# Reading the interface between a minibinder and an inovirus Gp2 family protein

The starting design is an 83-residue helical minibinder that rests mainly its first two helices against the target, an inovirus Gp2 family protein from Enterobacterales. Nothing here is measured: all structures and binding effects are computational predictions.

Target sequence: MDFPWPWNRKYTMNWFLLSLLNHHLDQLLERYSRLQPLRLDVFYQNDTWRYNHHGWNETEREVRQLTEHLMSESNIVGHFWVLECTSRHKCHAHIVMYLDGHHNQATFPVAEQAGTAWQKITQGEGYHNRCDRKKCYEADITRPVNYDDAAAIDNLRYIISYLAKEKSKHGQTYYGASEVPPASGLGRPRGLR

Starting design: MSRRMRGLSRRERAGTRAERGAFRTILAALEKQLDEGSVEDAKSFYEQAKFLYNKKKFRKILTKSNKKLAERLFKRYEKKAAQ

On the binder's first helix, Glu19, Ala22, Thr25 and Ile26 lie along the target helix bearing Trp15, Phe16, Ser19, Leu20 and His23. The binder's second helix meets target Trp15, Phe16 and the amino-terminal loop, while Phe58 of its third helix also reaches target Phe16.

Each design is built on, and compared with, the best so far: the incumbent. Residues belong to the binder unless marked as the target's.

## p.Ile26Val

Problem: Ile26, in the first helix, rests against target Trp15 and Phe16. How does p.Ile26Val look for binding?

Solution: Very promising: predicted binding improves greatly, and this becomes the incumbent. Val26 keeps both aromatic partners. The binder shifts, bringing Ala29 onto target Phe3 and Gln48 into a hydrogen bond with target Glu166, while Glu36 no longer sits near the like-charged target Asp2. Being one carbon smaller, valine may let the helix settle more comfortably.

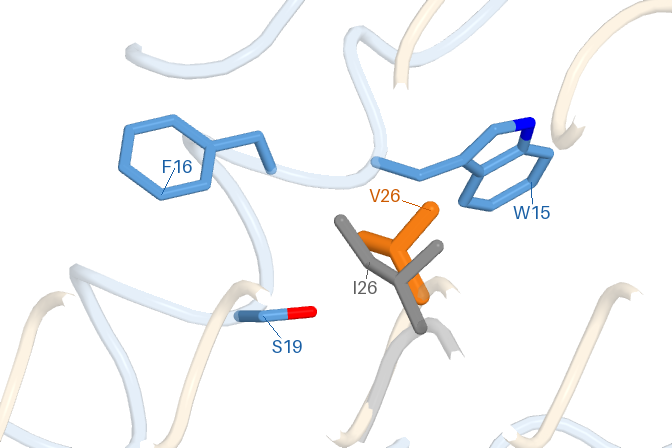
The p.Ile26Val site beside target Trp15, Phe16 and Ser19, with the old side chain gray, the new one orange and target residues blue. In every panel, a dashed line is a polar contact in that particular model; only those that persist from model to model count as bonds in the text.

## p.Met1Leu, p.Thr25Leu and p.Ser44Trp

Problem: The binder's Met1 has no lasting contact. Thr25 touches target Phe3, Pro4, Trp5 and Ser19 and hydrogen-bonds to target His23, while second-helix Ser44 hydrogen-bonds to target Trp15. How does a design with p.Met1Leu, p.Thr25Leu and p.Ser44Trp fare?

Solution: It fares far worse in the prediction and is dropped. In a shifted pose, Leu25 meets target Phe3 and Trp15, Trp44 meets target Asn14, Trp15 and Glu166, and Leu1 stays free. Both former hydrogen bonds vanish, suggesting that bulk replaces these small hydroxyl groups poorly, though no single mutation can be blamed.

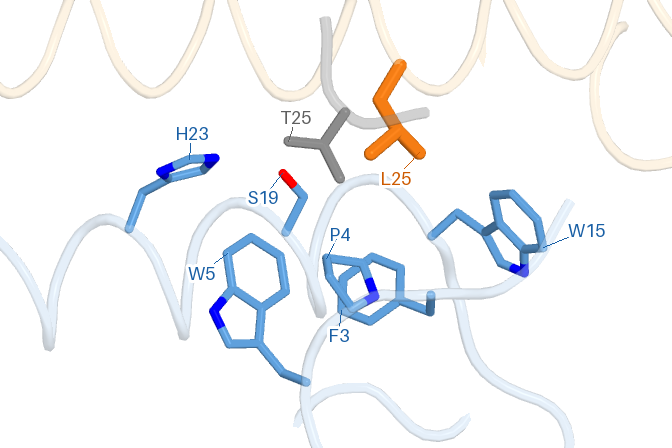
The p.Thr25Leu site with target Phe3, Pro4, Trp5, Trp15, Ser19 and His23.

## p.Arg3Val, p.Ser44Lys and p.Phe45Leu

Problem: Arg3, early in the first helix, has no steady partner. Ser44 bonds to target Trp15, and Phe45 lies against target Met1, Phe3 and Trp15. Is combining p.Arg3Val, p.Ser44Lys and p.Phe45Leu deleterious?

Solution: No; it is predicted to be advantageous, and all three enter the incumbent. As the pose adjusts, Lys44 leans on target Trp15 and forms a salt bridge with target Glu166. Leu45 retains target Met1 and Trp15, and Val3 stays free. The new charge pair may help, but its effect is not isolated.

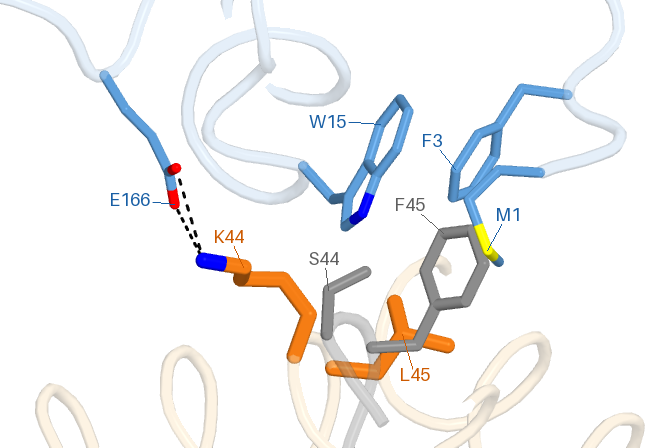
The p.Phe45Leu and p.Ser44Lys sites with target Met1, Phe3, Trp15 and Glu166.

## p.Arg11His and p.Ala22Tyr

Problem: In the first helix, Arg11 pairs with target Glu68 near the like-charged target Arg64, and Ala22 nestles among target Phe16, Ser19 and Leu20. Should we worry about p.Arg11His with p.Ala22Tyr?

Solution: Yes, binding is predicted to worsen sharply, so the incumbent stands. The binder cannot be placed reliably, leaving its contacts unknown. Tyrosine probably overfills alanine's space, although losing the arginine's salt bridge could also matter.

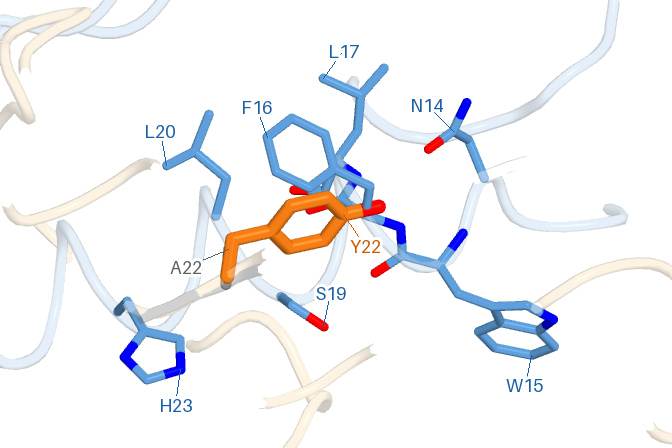
The p.Ala22Tyr site, laid onto the earlier design's pose, among target residues including Phe16, Ser19 and Leu20.

## p.Glu19Tyr

Problem: First-helix Glu19 touches target Leu20 and Tyr175, hydrogen-bonding to the latter. Does p.Glu19Tyr improve binding over the incumbent?

Solution: No, predicted binding declines steeply, and Glu19 stays. Tyr19 touches target Phe16, Leu20 and Tyr175 but lacks the hydrogen bond. The binder moves, and Gln48 loses its contacts with target Asn14 and Glu166. The carboxylate seems to provide an anchor that neither the ring nor new bonds elsewhere replace.

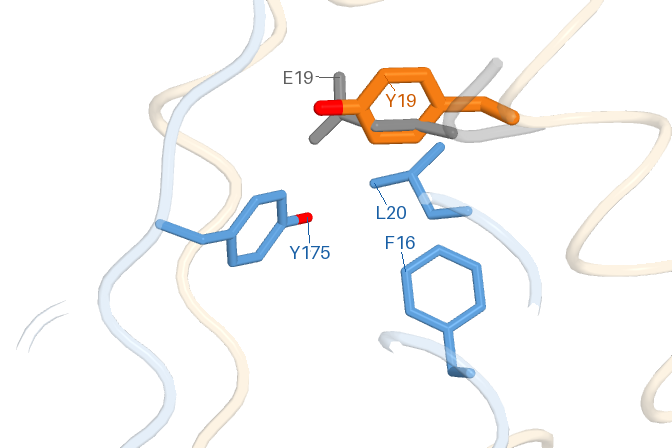
The p.Glu19Tyr site with target Phe16, Leu20 and Tyr175.

## p.Val3Met

Problem: Val3 makes no regular contact with the target. Would the binder bind better or worse after p.Val3Met?

Solution: Neither; binding is expected to be similar, and Val3 remains. The methionine also finds no partner, which probably explains the tolerance. A salt bridge appears between Arg17 and target Glu30 without evident benefit.

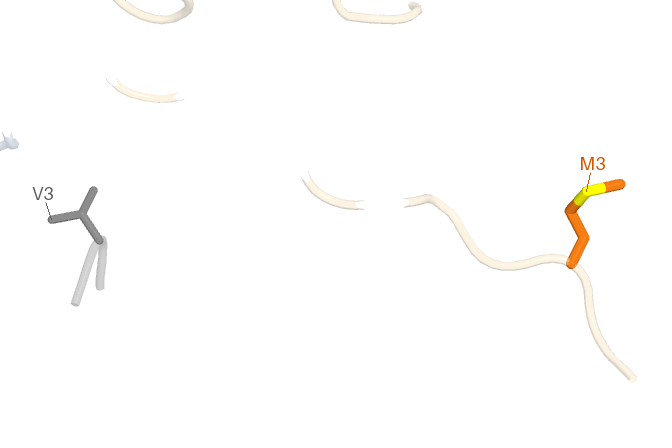
The p.Val3Met site, with the old binder laid onto the new pose and no target residue near enough to draw.

## p.Gly15Ser

Problem: Gly15, in the first helix, hydrogen-bonds through its backbone to target Glu179. How does p.Gly15Ser look?

Solution: Unremarkable, with predicted binding about unchanged and the incumbent retained. Ser15 only grazes target Ala177, and the backbone bond is gone, suggesting that this bond contributes little.

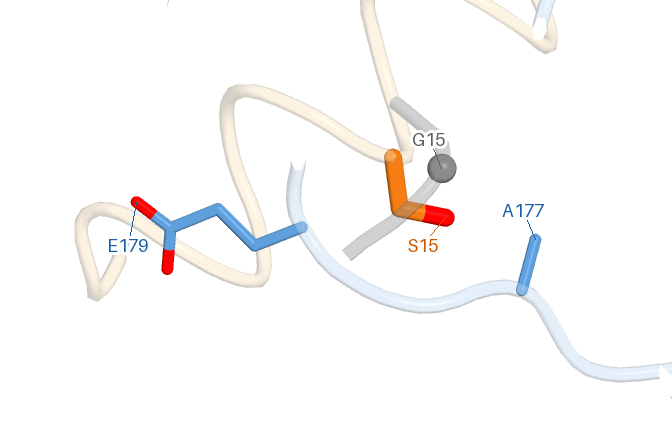
The p.Gly15Ser site with target Ala177 and Glu179.

## p.Gly15Arg and p.Gly21Arg

Problem: The backbones of Gly15 and Gly21 hydrogen-bond to target Glu179 and His23, respectively. How does p.Gly15Arg with p.Gly21Arg fare against the incumbent?

Solution: It fares better in the prediction, and both are carried forward. In a shifted pose, Arg15 lies against target Tyr175, despite the nearby positive charge of target Arg64, and Arg21 against target His23. Replacing glycines may both steady the first helix and add contact surface; the two mutations' shares cannot be separated.

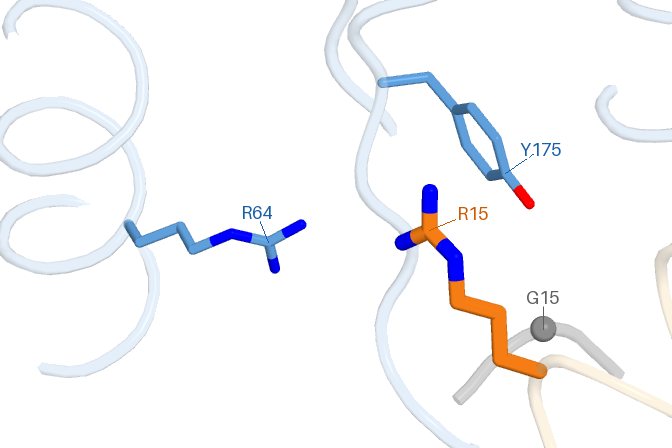
The p.Gly15Arg site with target Arg64 and Tyr175, the old binder laid onto the new pose.

## p.Ala18Phe, p.Ala22Gln and p.Gln33Asn

Problem: Along the first helix, Ala18 brushes target Leu20, Ala22 fits against target Phe16, Ser19 and Leu20, and Gln33 skims target Met1 and Asp2. Are p.Ala18Phe, p.Ala22Gln and p.Gln33Asn together deleterious?

Solution: Yes, severely so by prediction, and none is kept. No trustworthy arrangement of the complex emerges. As with tyrosine earlier, crowding at position 22 is plausible, but both designs carry other mutations.

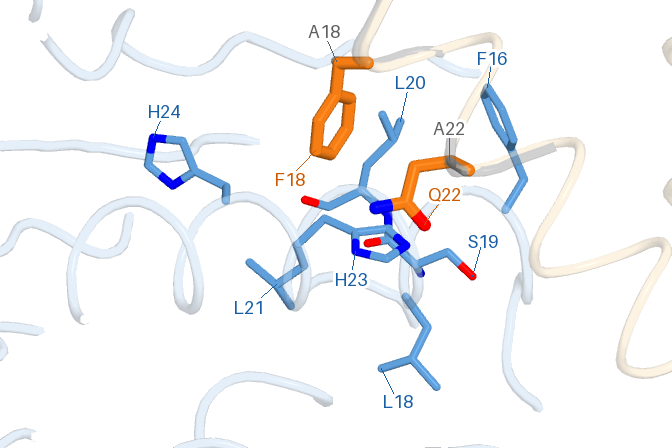
The p.Ala22Gln and p.Ala18Phe sites, laid onto the earlier design's pose, near target residues including Phe16, Ser19, Leu20 and His23.

## p.Leu45Phe

Problem: Second-helix Leu45 touches target Met1 and Trp15. Should we fear that p.Leu45Phe, restoring the starting residue, might wreck binding?

Solution: No, it seems to leave predicted binding alone, and Leu45 stays. Phe45 contacts target Asp2, Phe3 and Trp15, while the salt bridge to target Asp2 passes from Lys32 to Lys44. Either hydrophobic side chain apparently covers target Trp15 adequately.

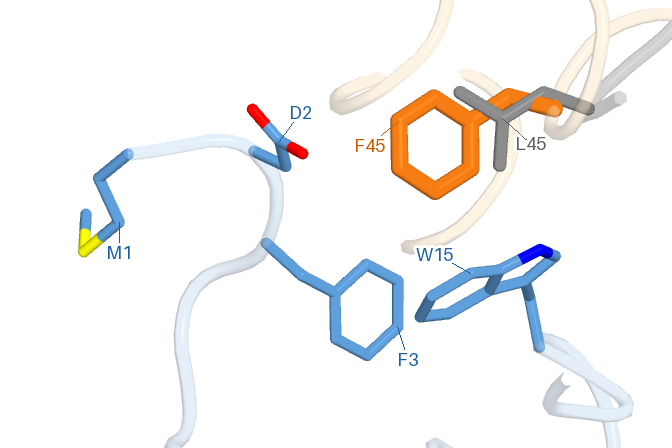
The p.Leu45Phe site with target Met1, Asp2, Phe3 and Trp15.

## p.Arg21Pro, p.Lys32Asn and p.Gln48Arg

Problem: Arg21 rests on target His23, and Lys32 pairs with target Asp2. Second-helix Gln48 touches target Asn14 and Trp15, hydrogen-bonding to target Glu166 and the backbone of target Met13 and Trp15. Do p.Arg21Pro, p.Lys32Asn and p.Gln48Arg improve binding?

Solution: No, computed binding falls a long way, and the incumbent holds. The pose shifts. Pro21 still meets target His23, but Asn32 has no partner. Arg48 touches target Asn14 and pairs with target Glu166, yet loses the backbone bonds. Those losses, or proline's tendency to disrupt helices, could be responsible.

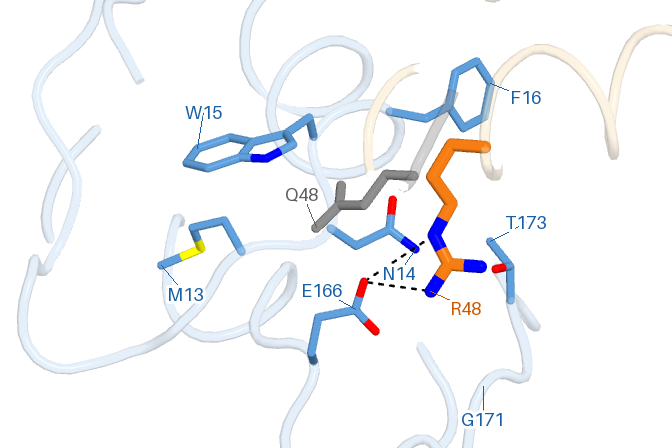
The p.Gln48Arg site among target residues including Met13, Asn14, Trp15 and Glu166.

## p.Ala14Leu

Problem: First-helix Ala14 touches Glu179 in a target loop. Would binding be better or worse after p.Ala14Leu?

Solution: Neither; modelled binding is similar, so Ala14 remains. Leu14 touches the same glutamate, whose charged side chain presumably offers little reward for extra hydrocarbon.

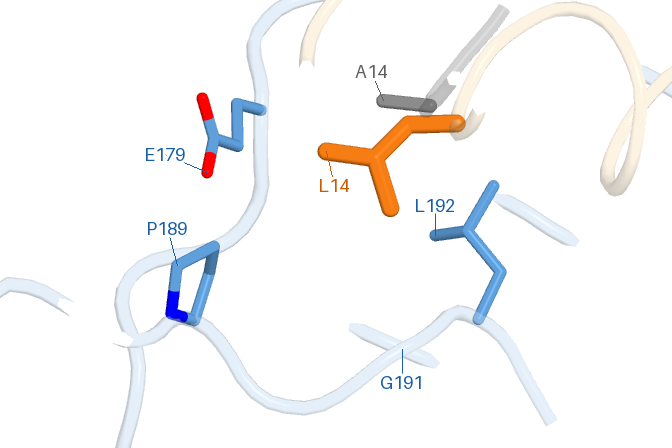
The p.Ala14Leu site with target Glu179, Pro189, Gly191 and Leu192.

## p.Lys32Arg and p.Phe51Asp

Problem: First-helix Lys32 forms a salt bridge with target Asp2, and second-helix Phe51 just reaches target Gly171. How do p.Lys32Arg and p.Phe51Asp look?

Solution: Unremarkable: predicted binding hardly moves, and neither is adopted. Arg32 keeps the bridge and adds a hydrogen bond to the backbone of target Asp2, while Asp51 has no lasting contact. Conserving a charge and shedding a marginal contact plausibly changes little.

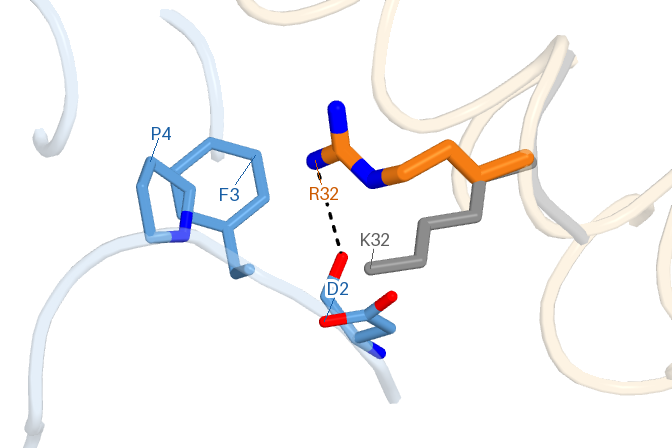
The p.Lys32Arg site with target Asp2, Phe3 and Pro4.

## p.Lys44Ser, p.Leu45Phe and p.Lys57Ala

Problem: Lys44 now rests on target Met1, Leu45 on target Met1 and Trp15, and third-helix Lys57 has no steady partner. How does a design with p.Lys44Ser, p.Leu45Phe and p.Lys57Ala fare?

Solution: It is predicted to fare about equally, leaving the incumbent in place. Ser44 hydrogen-bonds to target Trp15, Phe45 covers target Met1, Phe3 and Trp15, and Ala57 stays free. The starting pair at 44 and 45 seems adequate here, which cautions against crediting either position alone for the earlier gain.

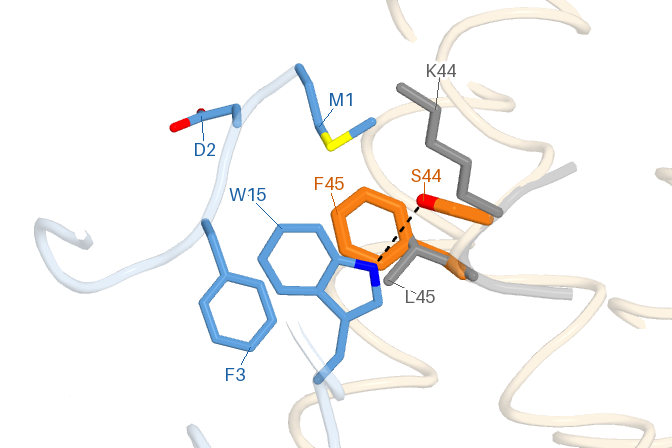
The p.Leu45Phe and p.Lys44Ser sites with target Met1, Asp2, Phe3 and Trp15.

## p.Asp41Glu, p.Leu45Phe and p.Arg59Lys

Problem: Second-helix Asp41 hydrogen-bonds to the backbone of target Met1, Leu45 touches target Met1 and Trp15, and third-helix Arg59 is unengaged. Is combining p.Asp41Glu, p.Leu45Phe and p.Arg59Lys deleterious?

Solution: No, it is neutral in the prediction, and the incumbent continues. Glu41 and Lys59 lack steady partners, while Phe45 meets target Phe3 and Trp15. Lys32 loses its salt bridge and Gln48 some hydrogen bonding. New packing, of Lys44 against target Trp15 and Gln48 against target Phe16, may compensate.

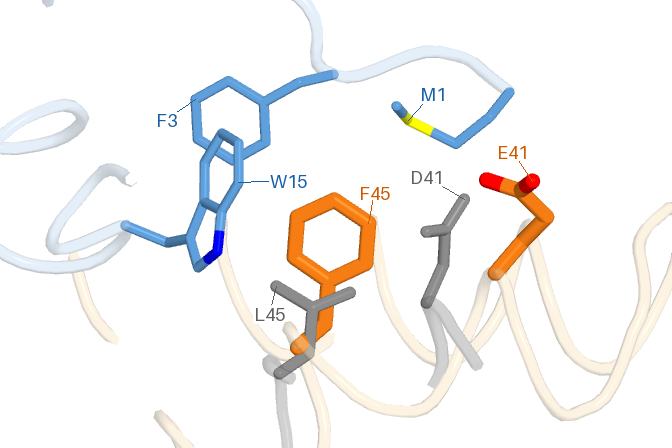
The p.Leu45Phe and p.Asp41Glu sites with target Met1, Phe3 and Trp15.

## p.Ala18Gln, p.Leu45Ala and p.Leu52Ala

Problem: Ala18 brushes target Leu20. On the second helix, Leu45 covers target Met1 and Trp15, and Leu52 covers target Phe16. Should p.Ala18Gln, p.Leu45Ala and p.Leu52Ala worry us?

Solution: Yes, binding is predicted to worsen greatly, and the design is set aside. Gln18 only skims target Leu20 and Gln27, Ala45 keeps just target Trp15, and Ala52 loses contact. Val26 also parts from target Phe16. Thinner hydrophobic cover over the target's aromatic pair is a likely cause, though no mutation is isolated.

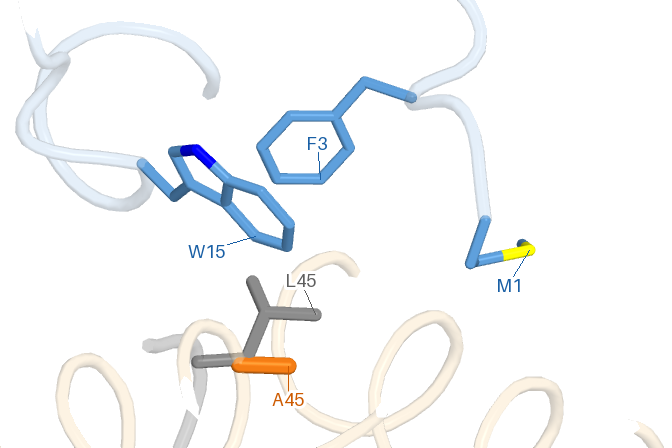
The p.Leu45Ala site with target Met1, Phe3 and Trp15.

## What this target wants from a binder

The best design overall carries p.Arg3Val, p.Gly15Arg, p.Gly21Arg, p.Ile26Val, p.Ser44Lys and p.Phe45Leu. It is predicted to bind far better than the start, with a confidently modelled interface.

Final design: MSVRMRGLSRRERARTRAERRAFRTVLAALEKQLDEGSVEDAKKLYEQAKFLYNKKKFRKILTKSNKKLAERLFKRYEKKAAQ

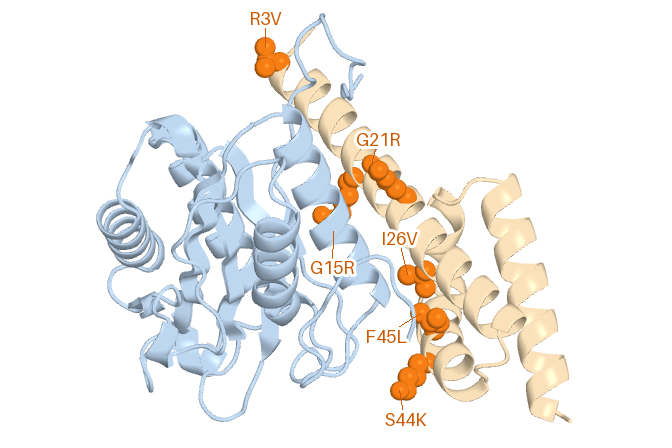
The whole final complex, with the target pale blue, the binder pale orange and side chains that differ from the start as orange spheres.

The predictions favor a close hydrophobic fit around target Trp15 and Phe16: valine over isoleucine at binder position 26, and leucine or phenylalanine at 45. Combined mutations also point to a small alanine at 22 and leucine at 52.

Around that core, they favor Glu19 hydrogen-bonding to target Tyr175. Less directly, they support Thr25 bonding to target His23, Gln48 bonding to the target backbone, a positive residue at 32 near target Asp2, and arginines together at 15 and 21. Binder positions 3, 14 and 44 allow some variety.

They argue against tyrosine at 19 and, on the evidence of grouped mutations, against enlarging 22, trading the hydrogen bonds at 25 and 48 for bulk, putting proline within the first helix, or trimming both 45 and 52 to alanine.